# Antibody edits against Lreu_0941

The surface this antibody Fv covers combines parts of two helices, neighbouring strands and a short loop, mixing hydrophobic side chains with charged ones. It belongs to the UPF0237 protein Lreu_0941 from Lactobacillaceae.

Target sequence: MKAVVSVLGEDQVGIIAKVSALLAQKQINILDVSQTIMDGNFVMMMSVMIPENLDSYQLTNEFTELGKEIGVEINLRNAKIYDAMHNL

Starting design: VH: EVQLVQSGAEVKKPGESLKISCKGSGYDFEIYEIAWVRQMPGKGLEWMGMILPLGSHTRYSPSFQGQVTISADKSITTAYLQWSSLKASDTAMYYCARQGTIETDTIDYWGQGTLVTVSS VL: DIVMTQTPLSSPVTLGQPASISCRSSQSLLASNGINYLSWLQQRPGQPPRLLIYKASNRYSGVPDRFSGSGAGTDFTLKISRVEAEDVGVYYCMQNTRYPDTFGGGTKVEIK

This is the structural model for those sequences.
């Protein structure tokens, strides 16, 4: 299943590494990464491929808890939402 | 066990190129940042930059931006530090070091160091 | 860049006596998650550095309990409660709240 991981927060050491560690632990492939620094804010979007055997509800919760732990906002979104918005 | 094993000492002349290596083992190489740290003779530690091998994401200290290139080869779990043209002032000990993630969240393992001597 | 200032530059101590090392940063090391990313490293003569303390006050695995870290914001302290011969070396504070990581200038601990 294709999904998008979005990350927003203050620029800090190791944000990409910490998000990537959770993805690797779950064996989730990273398809594309776009990130930028805007006025000291870190903004990243990652396109990922989630294995069929993973519970997306539980994954969303794990990303939310990671965001709390590192002090950034992390959201997991189904890629179909972005596809529908883009095709409008 | 986490290990970082660096390439051997180098004796070079000014203007020569050099690429030194750091092989990581005992952990998932792709998802940990590797930093390079310089220690000039009798001096303290200087962070040069880092690479996250997954996606080849790099950050450089402003003092070293454009002076060196940091790269990695995931297939052999090896990070590199490279100069296109060495100067005598590049004479130093160079360490690679791993940035831990959630628990330590800092540099937690160090290589043994690579001594680079640049003299005419 | 965040400037890290260590004092003293040299700390000669009698065996079994305490040592105290101060580290001050030019900016707060408190991240948005409430953590101070301040570490203490030890470099014994002829060896690479090793981690002693992370997140200001946590002892790394295998580090003796005579080492302790404290402080927050811009002011941090490393204490060695009873200095032993094996504690000879240079101690560095390091911040990794913001790129680039920066180190203090080092404090040499030596036996009188």
């Amino acid at each position: 299943m294709k999904a998008v991981v979005s990350v927003l927060g203050e620029d800090q050491v190791g944000i990409i590494a910490k998000v990537s560690a959770l993805l690797a632990q779950k064996q989730i492939n990273i398809l594309d990464v776009s990130q930028t620094i805007m006025d000291g804010n870190f903004v990243m979007m990652m396109s990922v491929m989630i294995p069929e055997n993973l519970d997306s509800y539980q994954l969303t919760n794990e990303f939310t808890e990671l965001g709390k732990e590192i002090g950034v906002e992390i959201n997991l979104r189904n890629a179909k939402i972005y596809d529908a918005m883009h095709n409008l | 066990e986490v290990q970082l094993v660096q390439s051997g000492a180098e004796v070079k002349k000014p203007g020569e190129s050099l690429k030194i290596s750091c092989k990581g083992s005992g952990y998932d190489f792709e998802i940990y940042e590797i930093a390079w740290v310089r220690q000039m003779p009798g001096k303290g530690l200087e962070w040069m930059g880092m690479i996250l091998p997954l996606g080849s994401h790099t950050r450089y200290s402003p003092s070293f931006q454009g002076q060196v290139t940091i790269s990695a080869d995931k297939s052999i779990t090896t990070a590199y530090l490279q100069w296109s043209s060495l100067k005598a002032s590049d004479t130093a000990m160079y360490y690679c070091a791993r940035q831990g993630t959630i628990e330590t969240d800092t540099i937690d393992y160090w290589g043994q160091g690579t001594l680079v001597t640049v003299s005419s | 860049d965040i400037v890290m200032t260590q004092t003293p530059l040299s700390s000669p101590v009698t065996l079994g006596q305490p040592a105290s090392i101060s580290c001050r940063s030019s900016q707060s090391l408190l991240a948005s998650n409430g953590i101070n990313y301040l570490s203490w490293l030890q470099q014994r003569p002829g060896q690479p550095p090793r981690l002693l303390i992370y997140k200001a006050s946590n002892r790394y695995s295998g580090v003796p309990d005579r080492f302790s870290g404290s402080g927050a914001g811009t002011d941090f302290t490393l204490k060695i409660s009873r200095v032993e011969a094996e504690d000879v070396g240079v101690y560095y504070c390091m911040q990794n709240t913001r790129y680039p990581d920066t180190f203090g200038g080092g404090t040499k601990v030596e036996i009188k």

Nothing here is measured: all structures and binding effects are computational predictions. Each round edits the template, meaning the best design so far. Binder residues are labelled heavy or light, and numbering runs sequentially along each chain.

## Round 1: light N33P

Problem: In CDR-L1, light N33 hydrogen-bonds to the backbone of target E69 and rests against I70. How does proline compare?

Solution: It ranks worse, and its binding pose is uncertain. Proline cannot donate a hydrogen bond and may also distort the loop.

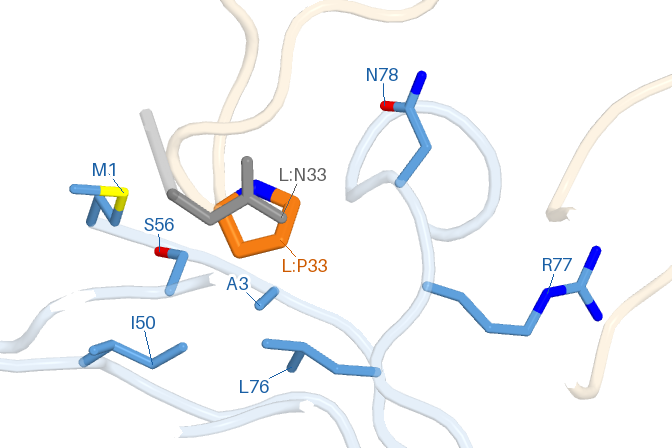
Light N33P near target I50, L76 and N78, with the old binder overlaid on the new pose (old side chain gray, new orange, target blue). Each close-up shows one of several predicted models, with close polar atoms joined by dashes; only those that persist from model to model count as bonds in the text.

## Round 2: light R98K

Problem: Light R98 in CDR-L3 only grazes target V13. What happens with lysine?

Solution: Predicted binding is weaker, with no reliable pose. The charge is unchanged, and so faint a contact does not explain the result.

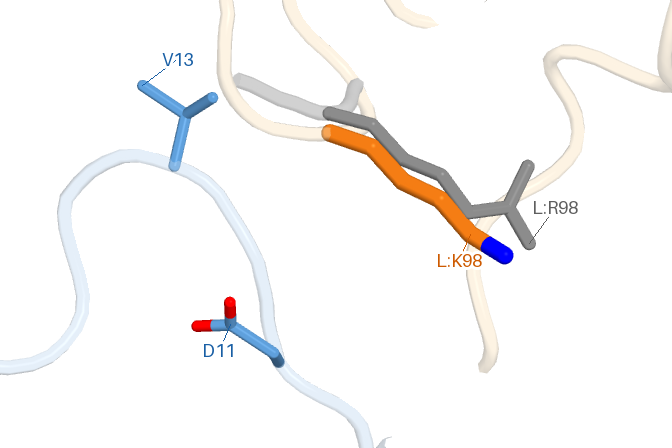
Light R98K beside target D11 and V13.

## Round 3: heavy L52K

Problem: Heavy L52 in CDR-H2 lies against target I16 and A17. What does lysine do here?

Solution: The variant ranks worse and cannot be placed with confidence. A charge probably suits this nonpolar stretch of helix poorly.

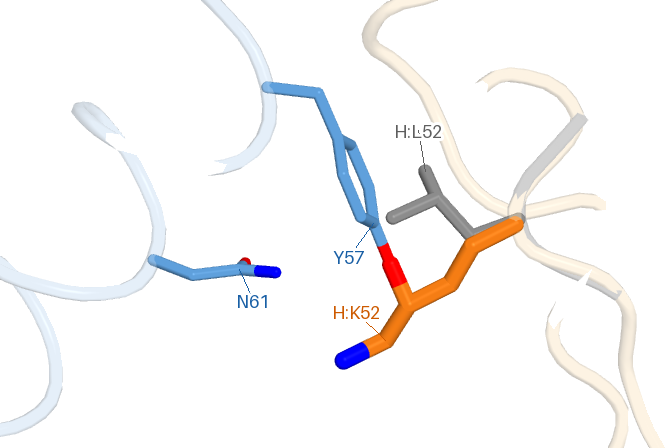
Heavy L52K near target Y57 and N61, with the old binder overlaid on the new pose.

## Round 4: light T97D

Problem: Light T97 in CDR-L3 shares a backbone-to-backbone hydrogen bond with target V13. How does aspartate fare?

Solution: It is predicted to bind more weakly, and its placement is unclear. The backbone bond needs no particular side chain, so the cost may come from burying a negative charge.

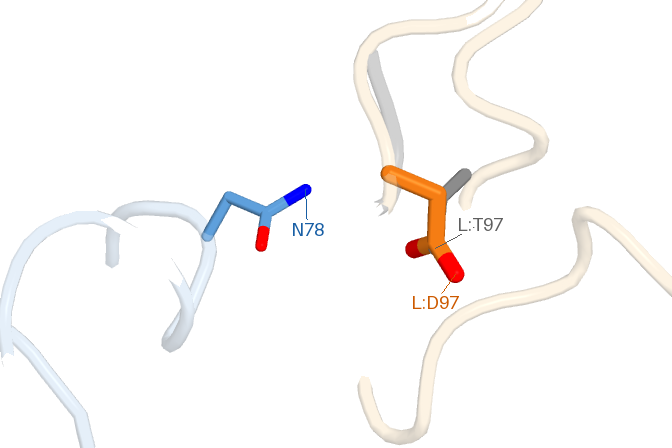
Light T97D near target N78, with the old binder overlaid on the new pose.

## Round 5: heavy G55V

Problem: Heavy G55 in CDR-H2 has no lasting contact with the target. What follows from valine?

Solution: The design ranks far better and becomes the template. Valine meets target I30 and V33, while heavy I31 loses target A24. Covering hydrophobic strand residues beyond glycine's reach likely explains the gain.

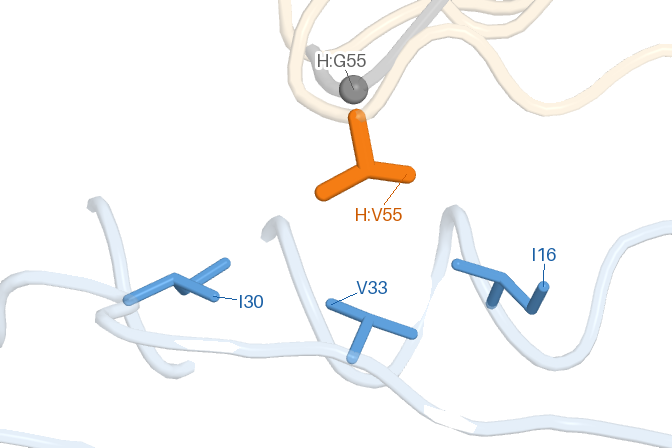
Heavy G55V with target I16, I30 and V33.

## Round 6: light Y99F

Problem: Light Y99 in CDR-L3 sits against target Q12 and V13 and hydrogen-bonds to the G14 backbone. What if phenylalanine replaces it?

Solution: It ranks worse. Phenylalanine keeps target V13 and gains packing and a backbone bond with D11, but lacks the hydroxyl for G14. Heavy E33 bonds to target G14 instead, and, among other shifts, light T97 loses its backbone bond. The hydroxyl seems to help position CDR-L3.

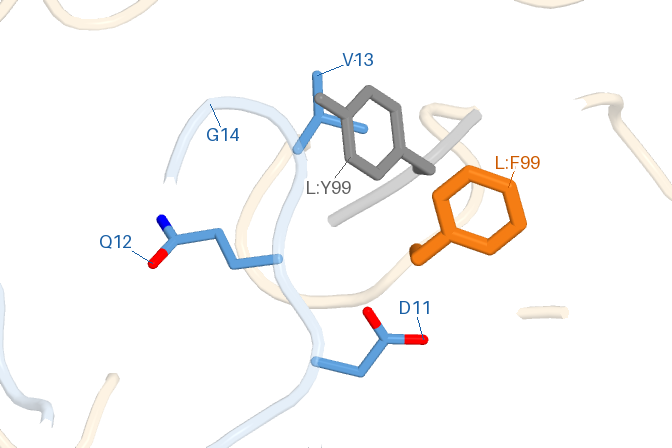
Light Y99F with target D11 through G14.

## Round 7: light Y99L

Problem: Can leucine stand in for light Y99 against target Q12, V13 and G14?

Solution: This variant is predicted to bind far more weakly, and no dependable pose emerges. Losing the ring probably compounds the loss of the hydroxyl.

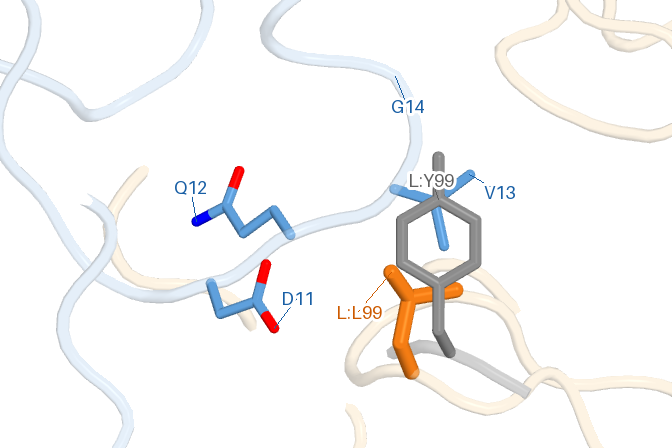
Light Y99L with target D11 through G14.

## Round 8: light T97L

Problem: Light T97, backbone-bonded to target V13, now becomes leucine. How does this rank?

Solution: It ranks better and is carried forward. Leucine keeps the bond and adds packing against target Q12, though light N33 loses target I70. A larger, uncharged side chain apparently covers Q12 without aspartate's penalty.

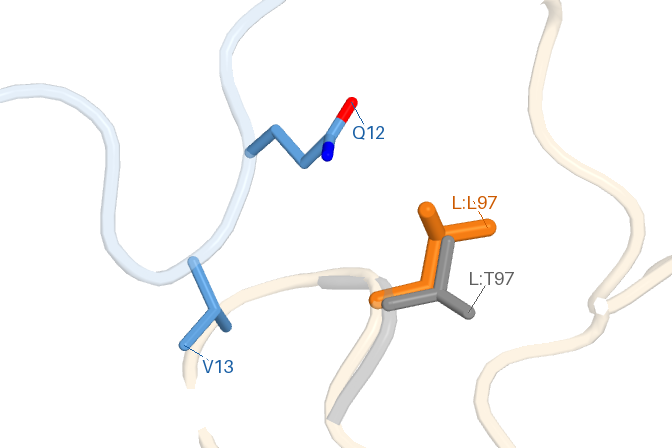
Light T97L beside target Q12 and V13.

## Round 9: light D101L

Problem: Light D101 in CDR-L3 scarcely reaches target V13. What does leucine change?

Solution: Predicted binding tightens, and the edit joins the template. Leucine settles against target V13, plausibly a better partner for that hydrophobic side chain than a carboxylate.

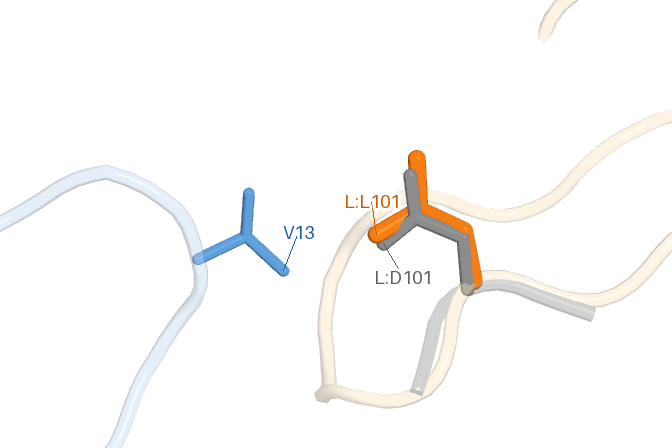
Light D101L beside target V13.

## Round 10: heavy L52R

Problem: Heavy L52 still contacts target I16 and A17. How does arginine compare?

Solution: It ranks far worse. Arginine forms a salt bridge with target D11, bonds to the Q12 backbone and touches I16 and F42. However, the pose shifts, and heavy L54, heavy H57 and light N33 lose contacts. As with lysine, a long charged side chain seems to disturb the wider fit.

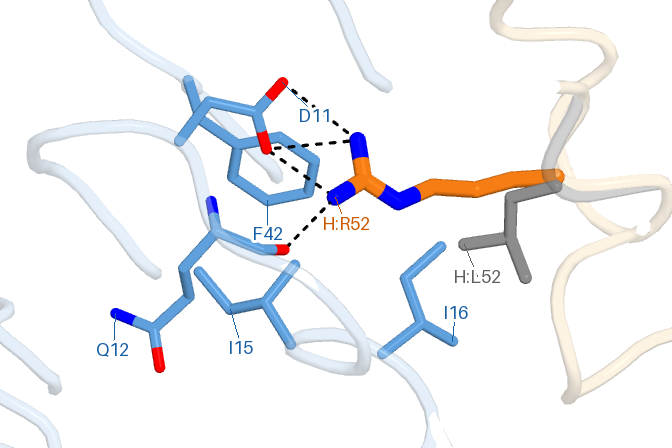
Heavy L52R with target D11, Q12, I16 and F42, the old binder overlaid on the new pose.

## Round 11: light A31S

Problem: Light A31 in CDR-L1 makes no consistent target contact. What is serine's effect?

Solution: The ranking is about the same, so the template stays. Serine merely brushes target Q12 and I70, probably too lightly to matter.

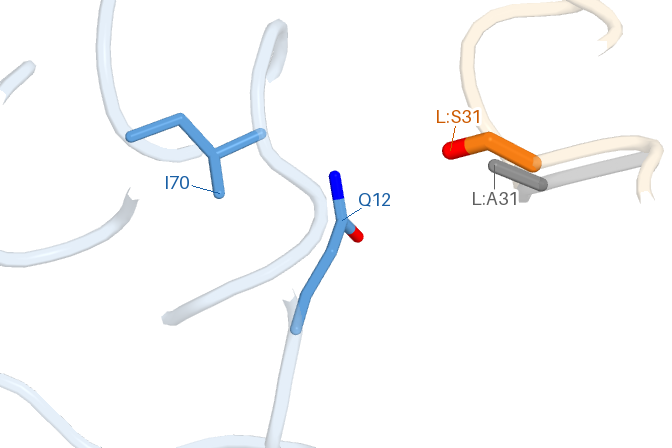
Light A31S near target Q12 and I70.

## Round 12: heavy H57L

Problem: Heavy H57 in CDR-H2 leans on target I16. How does leucine fare?

Solution: It is predicted to bind more weakly. Leucine keeps target I16 and adds Q35, while heavy R59 gains target I37, so the contacts leave the decline unexplained.

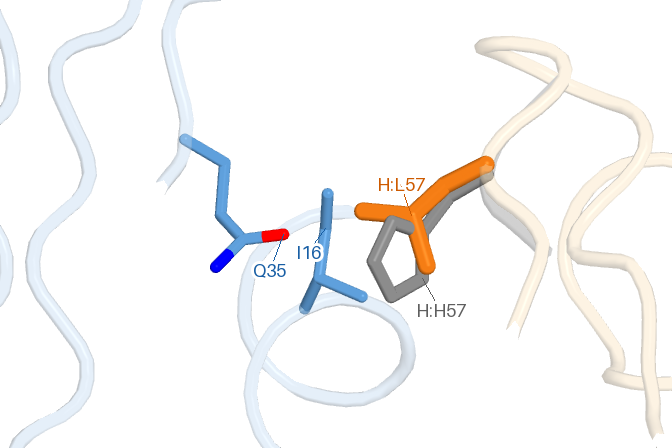
Heavy H57L with target I16 and Q35.

## Round 13: light L101K

Problem: Light L101 presses against target V13. What happens with lysine?

Solution: The design ranks worse. Lysine still meets target V13, and heavy I102 and light N96 gain contacts, but light L97 loses target Q12. Since aspartate also trails leucine, this position appears to disfavor either charge.

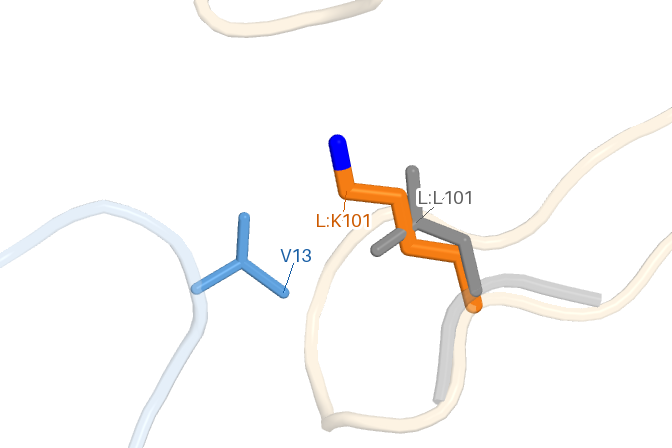
Light L101K beside target V13.

## Round 14: light Y99H

Problem: Light Y99 contacts target Q12, V13 and the G14 backbone. How does histidine, another polar ring, compare?

Solution: Binding is predicted to weaken. Histidine retains only target V13, and is probably too short to reproduce tyrosine's hydrogen bond.

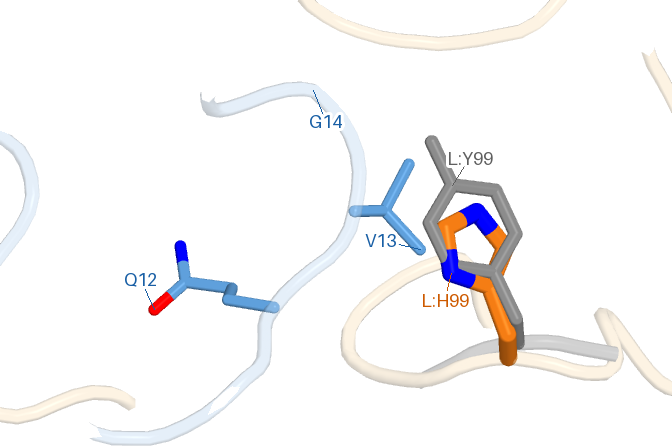
Light Y99H with target Q12, V13 and G14.

## Round 15: light Y99L

Problem: Light Y99 holds those same contacts, with light L97 and L101 now nearby. What does leucine do in this setting?

Solution: It ranks far worse. Leucine keeps just target V13, although heavy H57 gains a hydrogen bond and packing with target Q35. Both aromatic replacements cost less, suggesting that the ring itself matters.

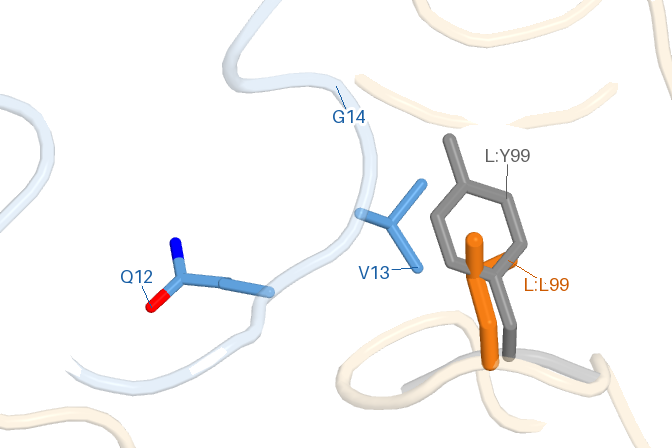
Light Y99L with target Q12, V13 and G14.

## Round 16: light S32L

Problem: In this template, light S32 of CDR-L1 skims target I70 and G71. What does leucine bring?

Solution: Predicted binding is essentially unchanged, and serine stays. Leucine only grazes target G71, so its bulk likely goes unused.

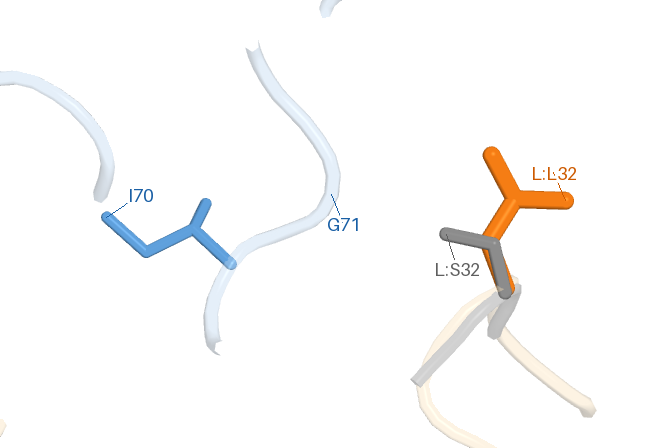
Light S32L near target I70 and G71.

## Round 17: light N96L

Problem: Light N96 in CDR-L3 makes faint contact with target V13. How does leucine rank?

Solution: It ranks about level with the template and is not kept. The contact stays faint, suggesting that neither side chain is placed to cover target V13.

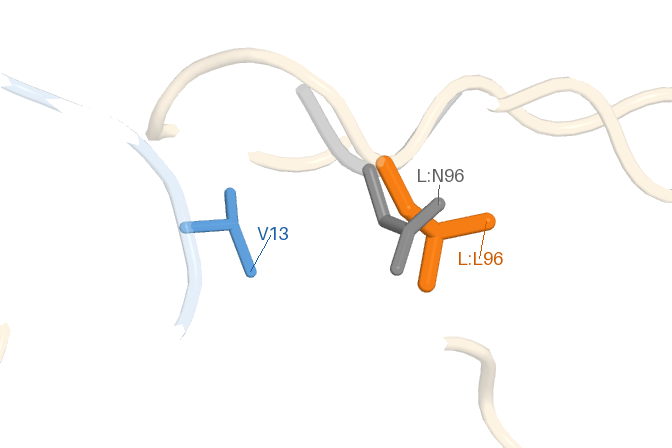
Light N96L near target V13.

## Round 18: heavy I102F

Problem: Heavy I102 in CDR-H3 just reaches target A21. What follows from phenylalanine?

Solution: The ranking hardly moves, and isoleucine remains. The ring lies against target K18, A21 and L66; the contacts do not show why this brings no gain.

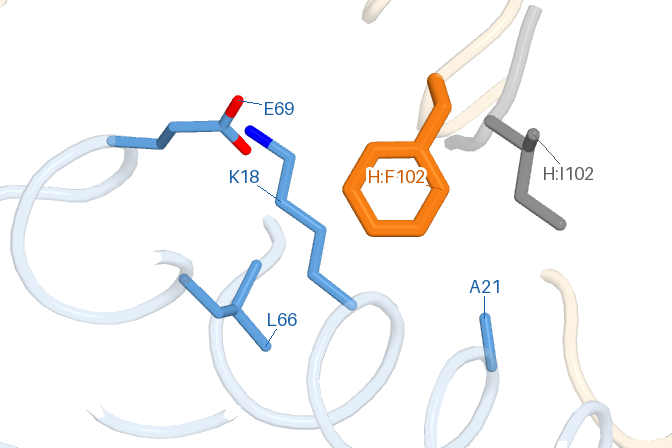
Heavy I102F with target K18, A21 and L66.

## The resulting design

The best design carries heavy G55V, light T97L and light D101L. It ranks far better than the start, and its interface is predicted with confidence.

Final design: VH: EVQLVQSGAEVKKPGESLKISCKGSGYDFEIYEIAWVRQMPGKGLEWMGMILPLVSHTRYSPSFQGQVTISADKSITTAYLQWSSLKASDTAMYYCARQGTIETDTIDYWGQGTLVTVSS VL: DIVMTQTPLSSPVTLGQPASISCRSSQSLLASNGINYLSWLQQRPGQPPRLLIYKASNRYSGVPDRFSGSGAGTDFTLKISRVEAEDVGVYYCMQNLRYPLTFGGGTKVEIK

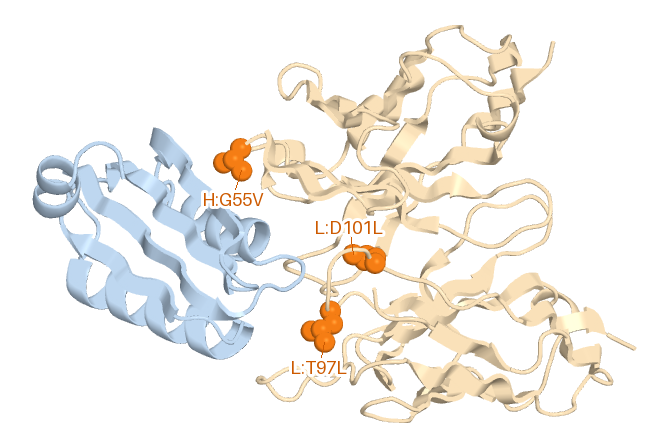
The whole final complex, with the target pale blue, the binder pale orange and side chains that differ from the start as orange spheres.

## What this target wants

At the target loop from D11 to G14, the predictions favor tyrosine at light 99, apparently for both ring and hydroxyl, with leucines at light 97 and 101 covering target Q12 and V13. They prefer arginine to lysine at light 98, which forms a salt bridge with target E10 in the final model.

Along the helix and strands, they favor leucine at heavy 52 against target I16 and A17, valine at heavy 55 against target V33, and histidine over leucine at heavy 57. Modelled salt bridges also join heavy R59 to target D11 and heavy D105 to target K18, though no edit tests them.

The predictions argue against positive charge at heavy 52, aspartate at light 97, either charge at light 101 and proline at light 33. The edits tried at light 31, 32 and 96 and heavy 102 make little difference, and extra contacts alone do not ensure tighter predicted binding.